# Side-chain changes in a minibinder against an SMI1/KNR4 family protein

The target was an SMI1/KNR4 family protein from Actinomycetes, possibly a single domain of it. Its binding site spanned helices and loops that presented aromatic side chains alongside acidic ones.

Target sequence: MELRPELLPPVVAAERLDELGREIDRIAGLGGAEAREAVAAFKEATGHDYEEFREYWGSESREEAALRAAWPRHPRVPDVTRAELVEIVQRIMTSPSPDQDWYLLVLESNTSHPAVTDLIFWPPPELESASAEEIADAILCHRPIPL

Starting minibinder, 82 residues: SLFARLGLEVRYDPERGAIIISSPEVAEYVAGFIRSKSDRIEYREEDGRPVAVIFLKPDVTDEELDRIKYQLPKIILRLLNQ

Predicted structure:
């Protein structure tokens, strides 16, 4: 299935990625008021909290971090259909990083399920062997329980 | 689960505050990345199968746990070239 352009990973210019990667590294070396100012400017420029880019976990390369910083923090897309949701889940299950990371971000930003990525990576027993279609249906059937 | 397709069990046990992985090699790799948040690794047998149990530090917050649960699948898939 083809997806609308808004649901596809954005194309980001190499110069922008290089700029963001250098800025991520530069901020890591700052302290005090200069660090606070740079973190605030980073948030203003990218929409991301700089804390999301500290390298304590080592889960992504410098280039992948720069790409993630270039993405919208919350890529909300109107009227995502069930068929589109199924395709997004399928791409999460079959794509390597960085495409997998983009589709996870889209999934999180366009569904109301509080732990939607858990249905894929940490599923309950009934979804252990679920297809992308079954996972998408579980997402769509989720209802917040009124208190 | 995605990991089951790769022959790997990965789960979180909230009662023990521990991540259970059916591969000691994957568990040691993962523990290296979450070292600041883990207490120890114990190698045990569950249902006749060897598992590694990564105990998280007791001061790990709910937010930190959510980040661990988000990052660990990516770390493991990188190791497995997925």
């Amino acid at each position: 299935m083809e997806l609308r352009p808004e649901l596809l990973p954005p194309v980001v210019a190499a110069e922008r990625l290089d700029e963001l990667g250098r800025e991520i590294d530069r901020i890591a070396g700052l302290g005090g008021a200069e660090a606070r100012e740079a973190v605030a400017a980073f948030k203003e420029a990218t929409g991301h909290d700089y804390e999301e880019f500290r390298e304590y976990w080592g889960s992504e390369s410098r280039e992948e971090a720069a790409l993630r910083a270039a993405w919208p923090r919350h890529p909300r897309v109107p009227d995502v259909t069930r068929a589109e949701l199924v395709e997004i889940v399928q791409r999460i299950m079959t794509s390597p990083s960085p495409d997998q990371d983009w589709y996870l971000l889209v999934l999180e930003s366009n569904t109301s399920h509080p732990a939607v990525t858990d249905l894929i990576f940490w599923p309950p027993p009934e979804l252990e062997s679920a297809s992308a279609e079954e996972i998408a249906d579980a997402i769509l059937c989720h209802r917040p329980i009124p208190l | 689960s995605l990991f089951a397709r790769l022959g790997l069990e990965v789960r979180y046990d909230p009662e023990r505050g521990a991540i259970i992985i059916s591969s000691p090699e994957v568990a040691e790799y993962v523990a290296g990345f979450i070292r600041s948040k883990s207490d120890r690794i114990e190698y045990r047998e569950e249902d006749g199968r060897p598992v590694a149990v990564i105990f998280l530090k007791p001061d790990v917050t709910d937010e930190e746990l959510d980040r661990i649960k988000y990052q660990l699948p990516k770390i493991i898939l990188r190791l497995l070239n997925q």

The site included the target's aromatic Trp57, Phe121 and Trp122, its acidic Glu64, Asp101 and Asp118, and the stretch from Met93 to Ser97. Each design was made from the incumbent, the best design up to that point, and compared with it. All structures and binding effects described here were computed, and none was measured.

## Design 1: Leu77Phe

Leu77Phe, in the binder's third helix, was predicted to impair binding and was not kept. Leucine had only grazed target Gln100 and Phe121, whereas phenylalanine rested against Phe121. Such aromatic contact is often favorable, so the contacts did not explain the result.

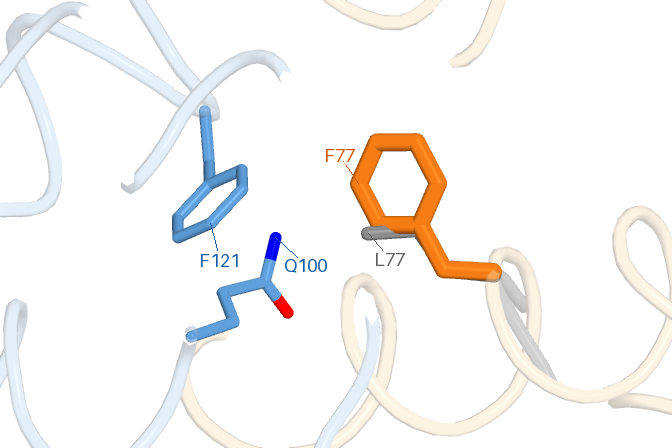
Leu77Phe, with the old side chain in gray, the new one in orange, and target Gln100 and Phe121 in blue. Only one of the repeated predictions is pictured each time, with dashes for its possible hydrogen bonds; the description keeps to bonds found in a majority of the models.

## Design 2: Val10Leu + Arg11Lys

Val10Leu + Arg11Lys, in the first strand, improved predicted binding and gave a new incumbent. Leucine retained valine's contact with target Trp122. Lysine, like arginine, brushed Trp122, and also lightly reached target Glu128, to which binder Ser1 lost a hydrogen bond while keeping its backbone pairing. The longer leucine may have fitted the indole ring better, but neither change was tested alone.

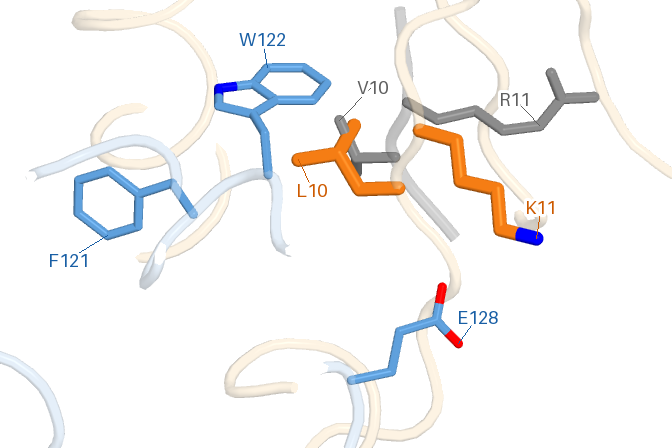
Val10Leu + Arg11Lys beside target Phe121, Trp122 and Glu128.

## Design 3: Leu2Thr + Ile75Met

Predicted binding was severely impaired by Leu2Thr + Ile75Met, and the incumbent stood. In the first helix, threonine still lay against target Met93 and Phe121, though it offers less nonpolar surface than leucine. In the third, methionine lost isoleucine's contact with target Ser59. Either change could have been responsible.

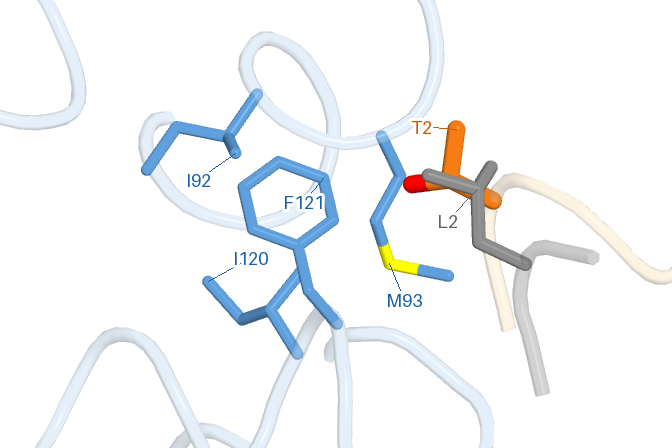
Leu2Thr among target Ile92, Met93, Ile120 and Phe121.

## Design 4: Ser1Tyr + Ile34Tyr

Ser1Tyr + Ile34Tyr was predicted to impair binding greatly and was discarded. The terminal serine had contacted target Pro123 and shared a backbone hydrogen bond with Glu128; tyrosine lay against target Ser129 instead. In the second helix, Tyr34 lost isoleucine's contact with target Trp57, from which binder Gln71 also withdrew. The bulky rings may have shifted the interface, and new contacts by binder Leu72 and Arg78 did not compensate.

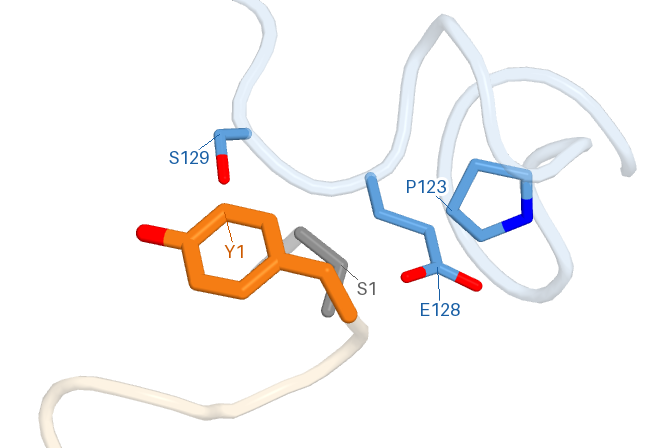
Ser1Tyr near target Pro123, Glu128 and Ser129.

## Design 5: Leu10Tyr + Ile68Asp

Leu10Tyr + Ile68Asp sharply impaired predicted binding and was dropped. Leu10 had lain against target Trp122, and Ile68, in the third helix, against target Trp57. The altered binder could not be placed reliably, leaving its contacts unknown. Crowding at one tryptophan and an unpaired charge at the other were both plausible causes.

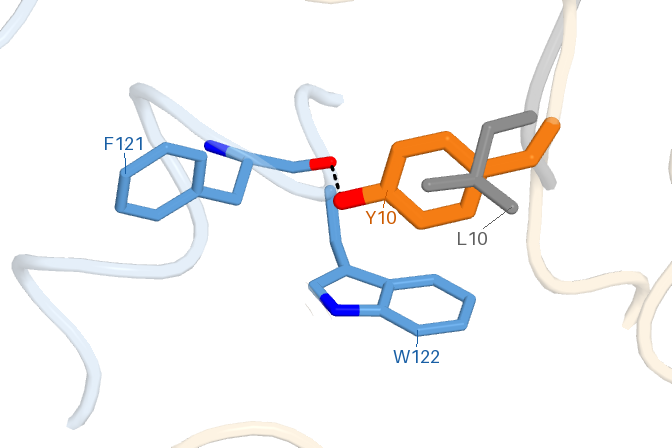
Leu10Tyr with target Phe121 and Trp122.

## Design 6: Arg78Ala

The third-helix change Arg78Ala was expected to impair binding, so arginine stayed. It had formed a salt bridge with target Glu64 and a hydrogen bond to the backbone of target Ser59, while alanine made no lasting contact. This single change suggested that arginine's reach and charged, hydrogen-bonding tip were useful here.

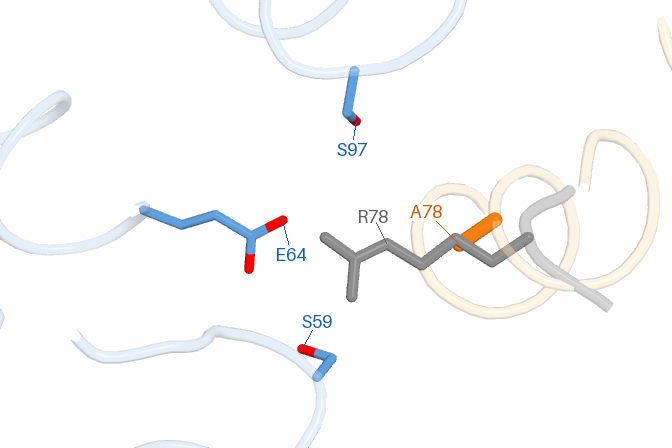
Arg78Ala with target Ser59, Glu64 and Ser97.

## Design 7: Phe3Ile

Phe3Ile, in the first helix, left predicted binding essentially unchanged and was not adopted. The ring had only skimmed target Phe121, and isoleucine found no stable partner, consistent with a peripheral position.

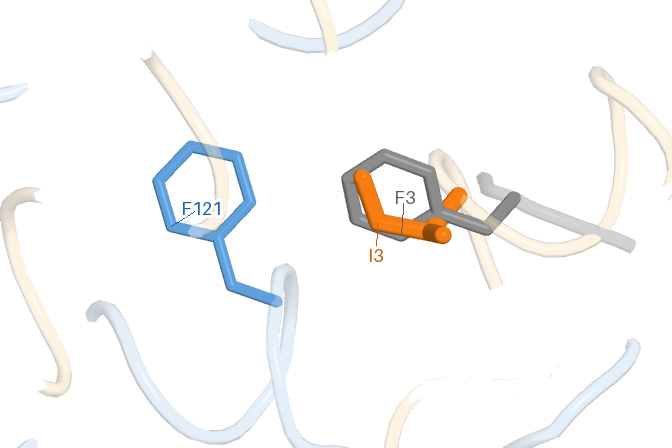
Phe3Ile beside target Phe121.

## Design 8: Leu10Pro + Arg67Glu

Together, Leu10Pro + Arg67Glu were predicted to impair binding severely, and neither was kept. Leu10 had contacted target Trp122, and Arg67, in the third helix, target Tyr56 and Trp57. No dependable arrangement emerged for the new complex. Proline lacks a backbone amide hydrogen and may have disrupted the strand, although its effect was not isolated.

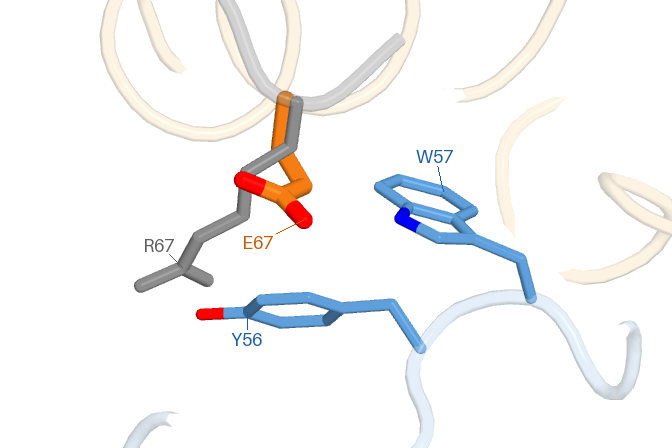
Arg67Glu with target Tyr56 and Trp57.

## Design 9: Glu9Ile + Leu10Pro

Glu9Ile + Leu10Pro greatly impaired modelled binding, leaving the incumbent in place. Binder Glu9, in a loop, had no persistent target contact, whereas Leu10 had met target Trp122. The binder's placement was again uncertain. Proline, shared with the previous design, was the likelier cause, though it was never tried alone.

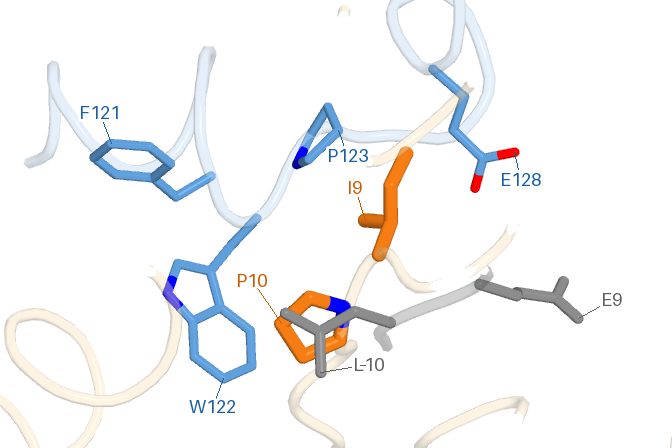
Glu9Ile + Leu10Pro with target Phe121, Trp122, Pro123 and Glu128.

## Design 10: Leu77Thr

Leu77Thr was predicted to impair binding and was set aside. The smaller, more polar threonine lost even leucine's faint contacts with target Gln100 and Phe121. Binder Glu9 also came close to target Glu128, possibly adding repulsion between their negative charges.

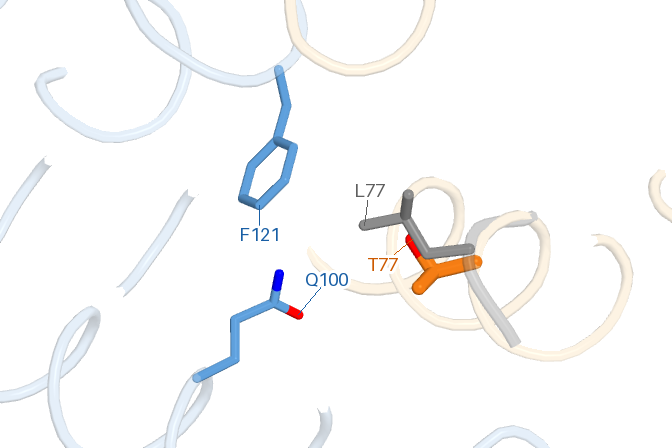
Leu77Thr near target Gln100 and Phe121.

## Design 11: Leu77Phe

Made on the incumbent carrying Val10Leu + Arg11Lys, Leu77Phe was predicted to improve binding and was carried forward. Where leucine had grazed target Gln100 and Phe121, the ring settled against target Met93, Thr94, Ser95 and Pro96, and binder Lys74 gained contact with target Leu104. In Design 1, the same ring had met Phe121 instead. Its value apparently depended on where it sat, although the contacts did not reveal how the strand changes influenced this.

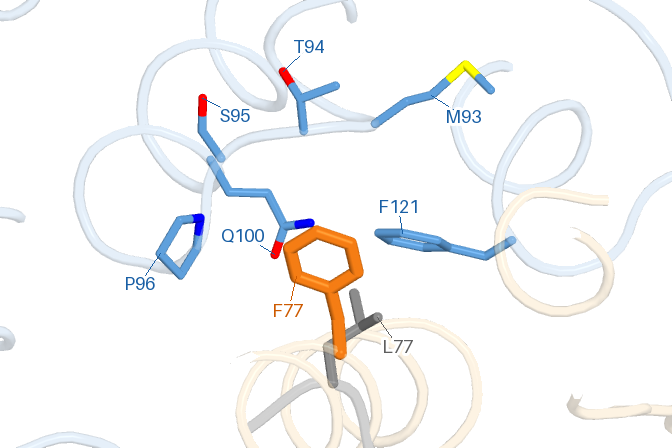
Leu77Phe with target Met93 to Pro96, Gln100 and Phe121.

## Design 12: Val30Ala + Arg67Glu

Predicted binding improved with Val30Ala + Arg67Glu, and this design became the incumbent. Position 30, in the second helix, had no regular target contact before or after. Arg67, which by then formed a salt bridge with target Glu55, gave way to a glutamate lying against target Trp57, and binder Tyr70 gained contact with target Thr117. The helices may have settled more favorably, but neither change could be credited alone. The result further implicated proline in Design 8.

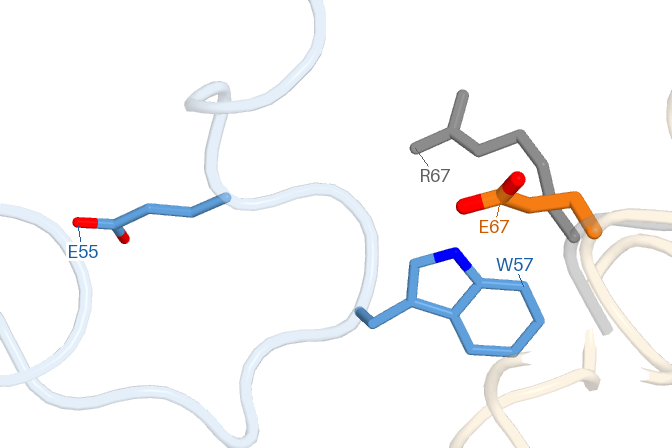
Arg67Glu beside target Glu55 and Trp57.

## Design 13: Phe77Leu

The reversion Phe77Leu impaired predicted binding, so phenylalanine remained. Leucine left the target's Met93 to Pro96 stretch for Gln100 and Phe121. Binder Ile34 and Glu67 parted from target Trp57, and binder Tyr70 from target Thr117. New contacts from the first helix did not make up the difference, supporting a role for the ring in seating the wider interface.

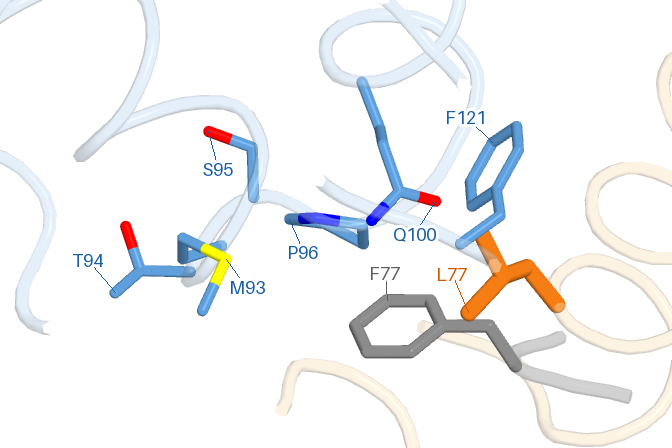
Phe77Leu with target Met93 to Pro96, Gln100 and Phe121.

## Design 14: Gln71Glu

Gln71Glu, in the third helix, made no appreciable difference to predicted binding and was not retained. The similarly shaped side chains both lay against target Trp57, suggesting that a charge was tolerated. A new hydrogen bond from binder Tyr70 to target Glu108 brought no evident net benefit.

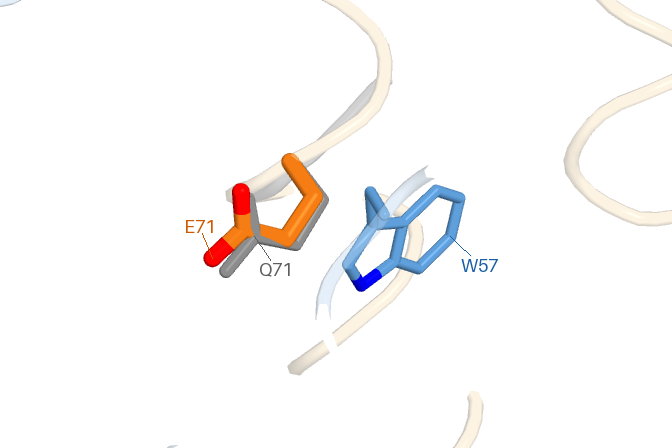
Gln71Glu beside target Trp57.

## Design 15: Phe33Val

With Phe33Val, in the second helix, predicted binding stayed about the same and the incumbent was kept. Phenylalanine had covered target Trp57 and Gly58; valine reached only Trp57, and binder Ile34 lost its contact with that residue. A large ring thus seemed dispensable here.

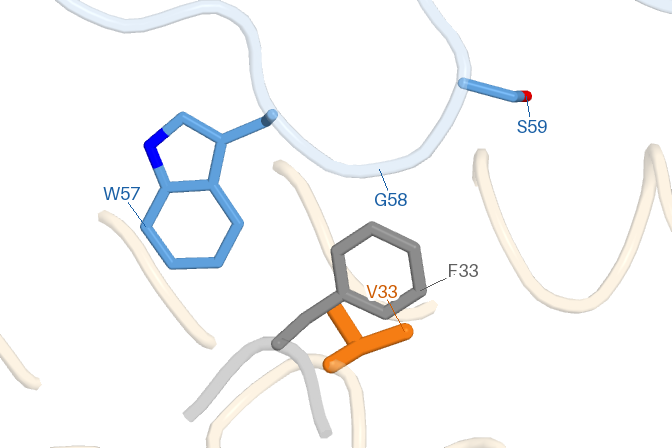
Phe33Val near target Trp57, Gly58 and Ser59.

## Design 16: Phe77Arg

Phe77Arg was predicted to impair binding strongly and was rejected. Arginine abandoned the target's Met93 to Pro96 stretch, contacting Phe121, hydrogen-bonding to Gln100 and forming a salt bridge with Asp101. Binder Lys74 lost its own bridge to Asp101 and its contact with target Leu104, while binder Tyr70 left target Thr117. The new charge appeared to displace an existing pairing while sacrificing the ring's packing.

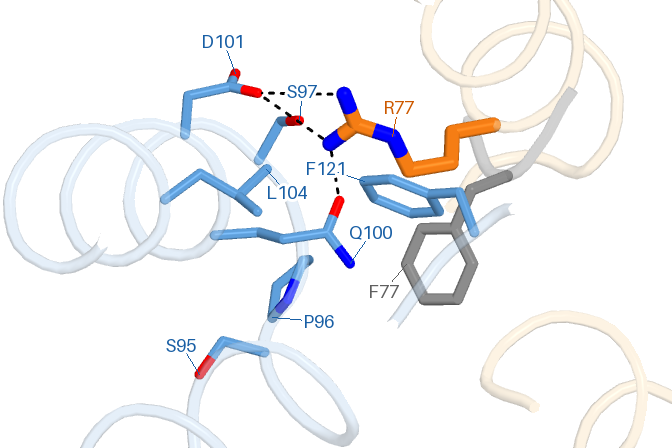
Phe77Arg among target Pro96, Gln100, Asp101, Leu104 and Phe121.

## Design 17: Phe3Leu + Lys69Arg

Phe3Leu + Lys69Arg severely impaired computed binding and was not carried forward. Leucine lost a marginal contact with target Phe121. In the third helix, arginine preserved lysine's salt bridge with target Asp118, along with its backbone hydrogen bond and packing with target Trp122. These contacts did not account for the loss. The earlier tolerance of Phe3Ile cast suspicion on Lys69Arg without establishing it as the cause.

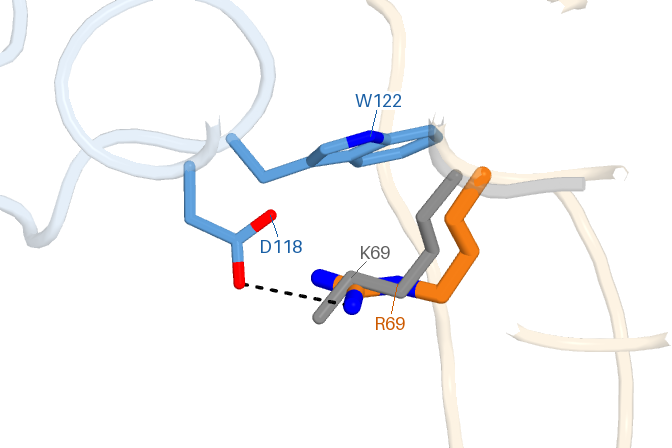
Lys69Arg with target Asp118 and Trp122.

## Design 18: Gln71Leu

Gln71Leu was expected to impair binding, and glutamine was retained. Leucine still met target Trp57, but binder Ile75 lost that contact and binder Tyr70 left target Thr117, although binder Ser1 gained packing against target Glu128. Since glutamate had been tolerated, leucine's branched, nonpolar shape may have disturbed its neighbors.

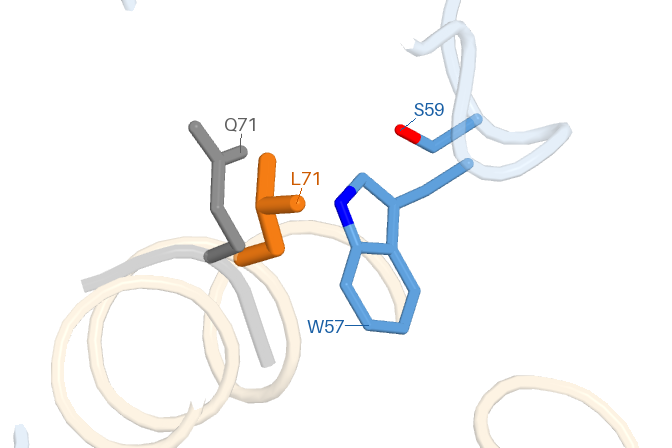
Gln71Leu near target Trp57 and Ser59.

## Design 19: Lys74Gln

Predicted binding was greatly impaired by Lys74Gln, in the third helix, and the incumbent stood. Glutamine maintained contact with target Leu104 and Phe121 but lost the salt bridge to Asp101. Binder Phe33, Ile34 and Glu67 also separated from target Trp57, and new contacts by binder Ser1 and Arg78 did not compensate. The charge pair probably helped to hold the binder in position.

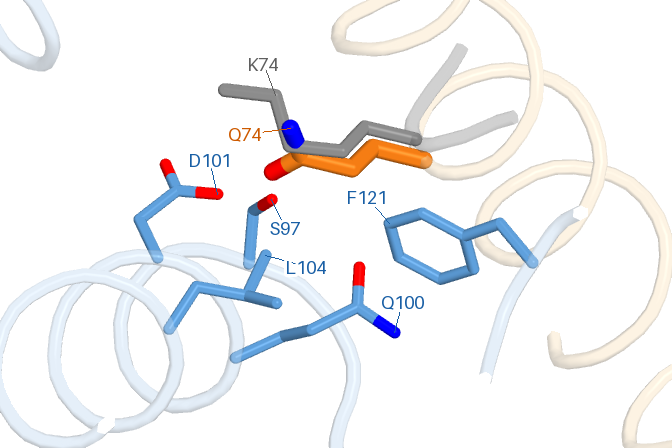
Lys74Gln among target Gln100, Asp101, Leu104 and Phe121.

## The final design

The best overall was Design 12, which carried Val10Leu + Arg11Lys + Val30Ala + Arg67Glu + Leu77Phe. Together these changes were predicted to improve binding greatly over the start, and the interface was modelled with confidence.

Final sequence: SLFARLGLELKYDPERGAIIISSPEVAEYAAGFIRSKSDRIEYREEDGRPVAVIFLKPDVTDEELDEIKYQLPKIIFRLLNQ

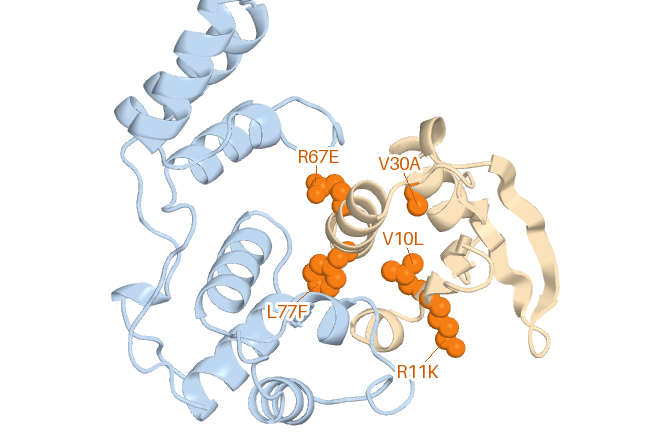
The final complex, with the target in pale blue, the binder in pale orange and the side chains that differ from the start as orange spheres.

## What this target wants from a binder

The predictions favored a third helix whose basic residues met the target's acids: Lys69 with Asp118, Lys74 with Asp101 and Arg78 with Glu64. Single changes supported the last two pairings, especially that of Lys74. At binder position 77, phenylalanine was preferred once Leu10 and Lys11 were present and the ring lay against target Met93 to Pro96.

Around these positions, the favored interface covered the target's aromatic residues with largely nonpolar side chains. Binder Leu10, Tyr12 and Pro73 met Trp122, binder Leu2 and Pro73 met Phe121, and binder Ile34, Ile68 and Ile75 met Trp57. Binder position 71 suited glutamine or glutamate, positions 3 and 33 tolerated smaller hydrophobic residues, and Ala30 and Glu67 were favored as a pair.

The predictions argued against removing the binder's charge at 74 or 78, placing threonine or arginine at 77, or placing leucine at 71. With less certainty, because the changes came in pairs, they also disfavored proline or tyrosine at 10, tyrosine at 1 or 34, threonine at 2, aspartate at 68, arginine at 69 and methionine at 75.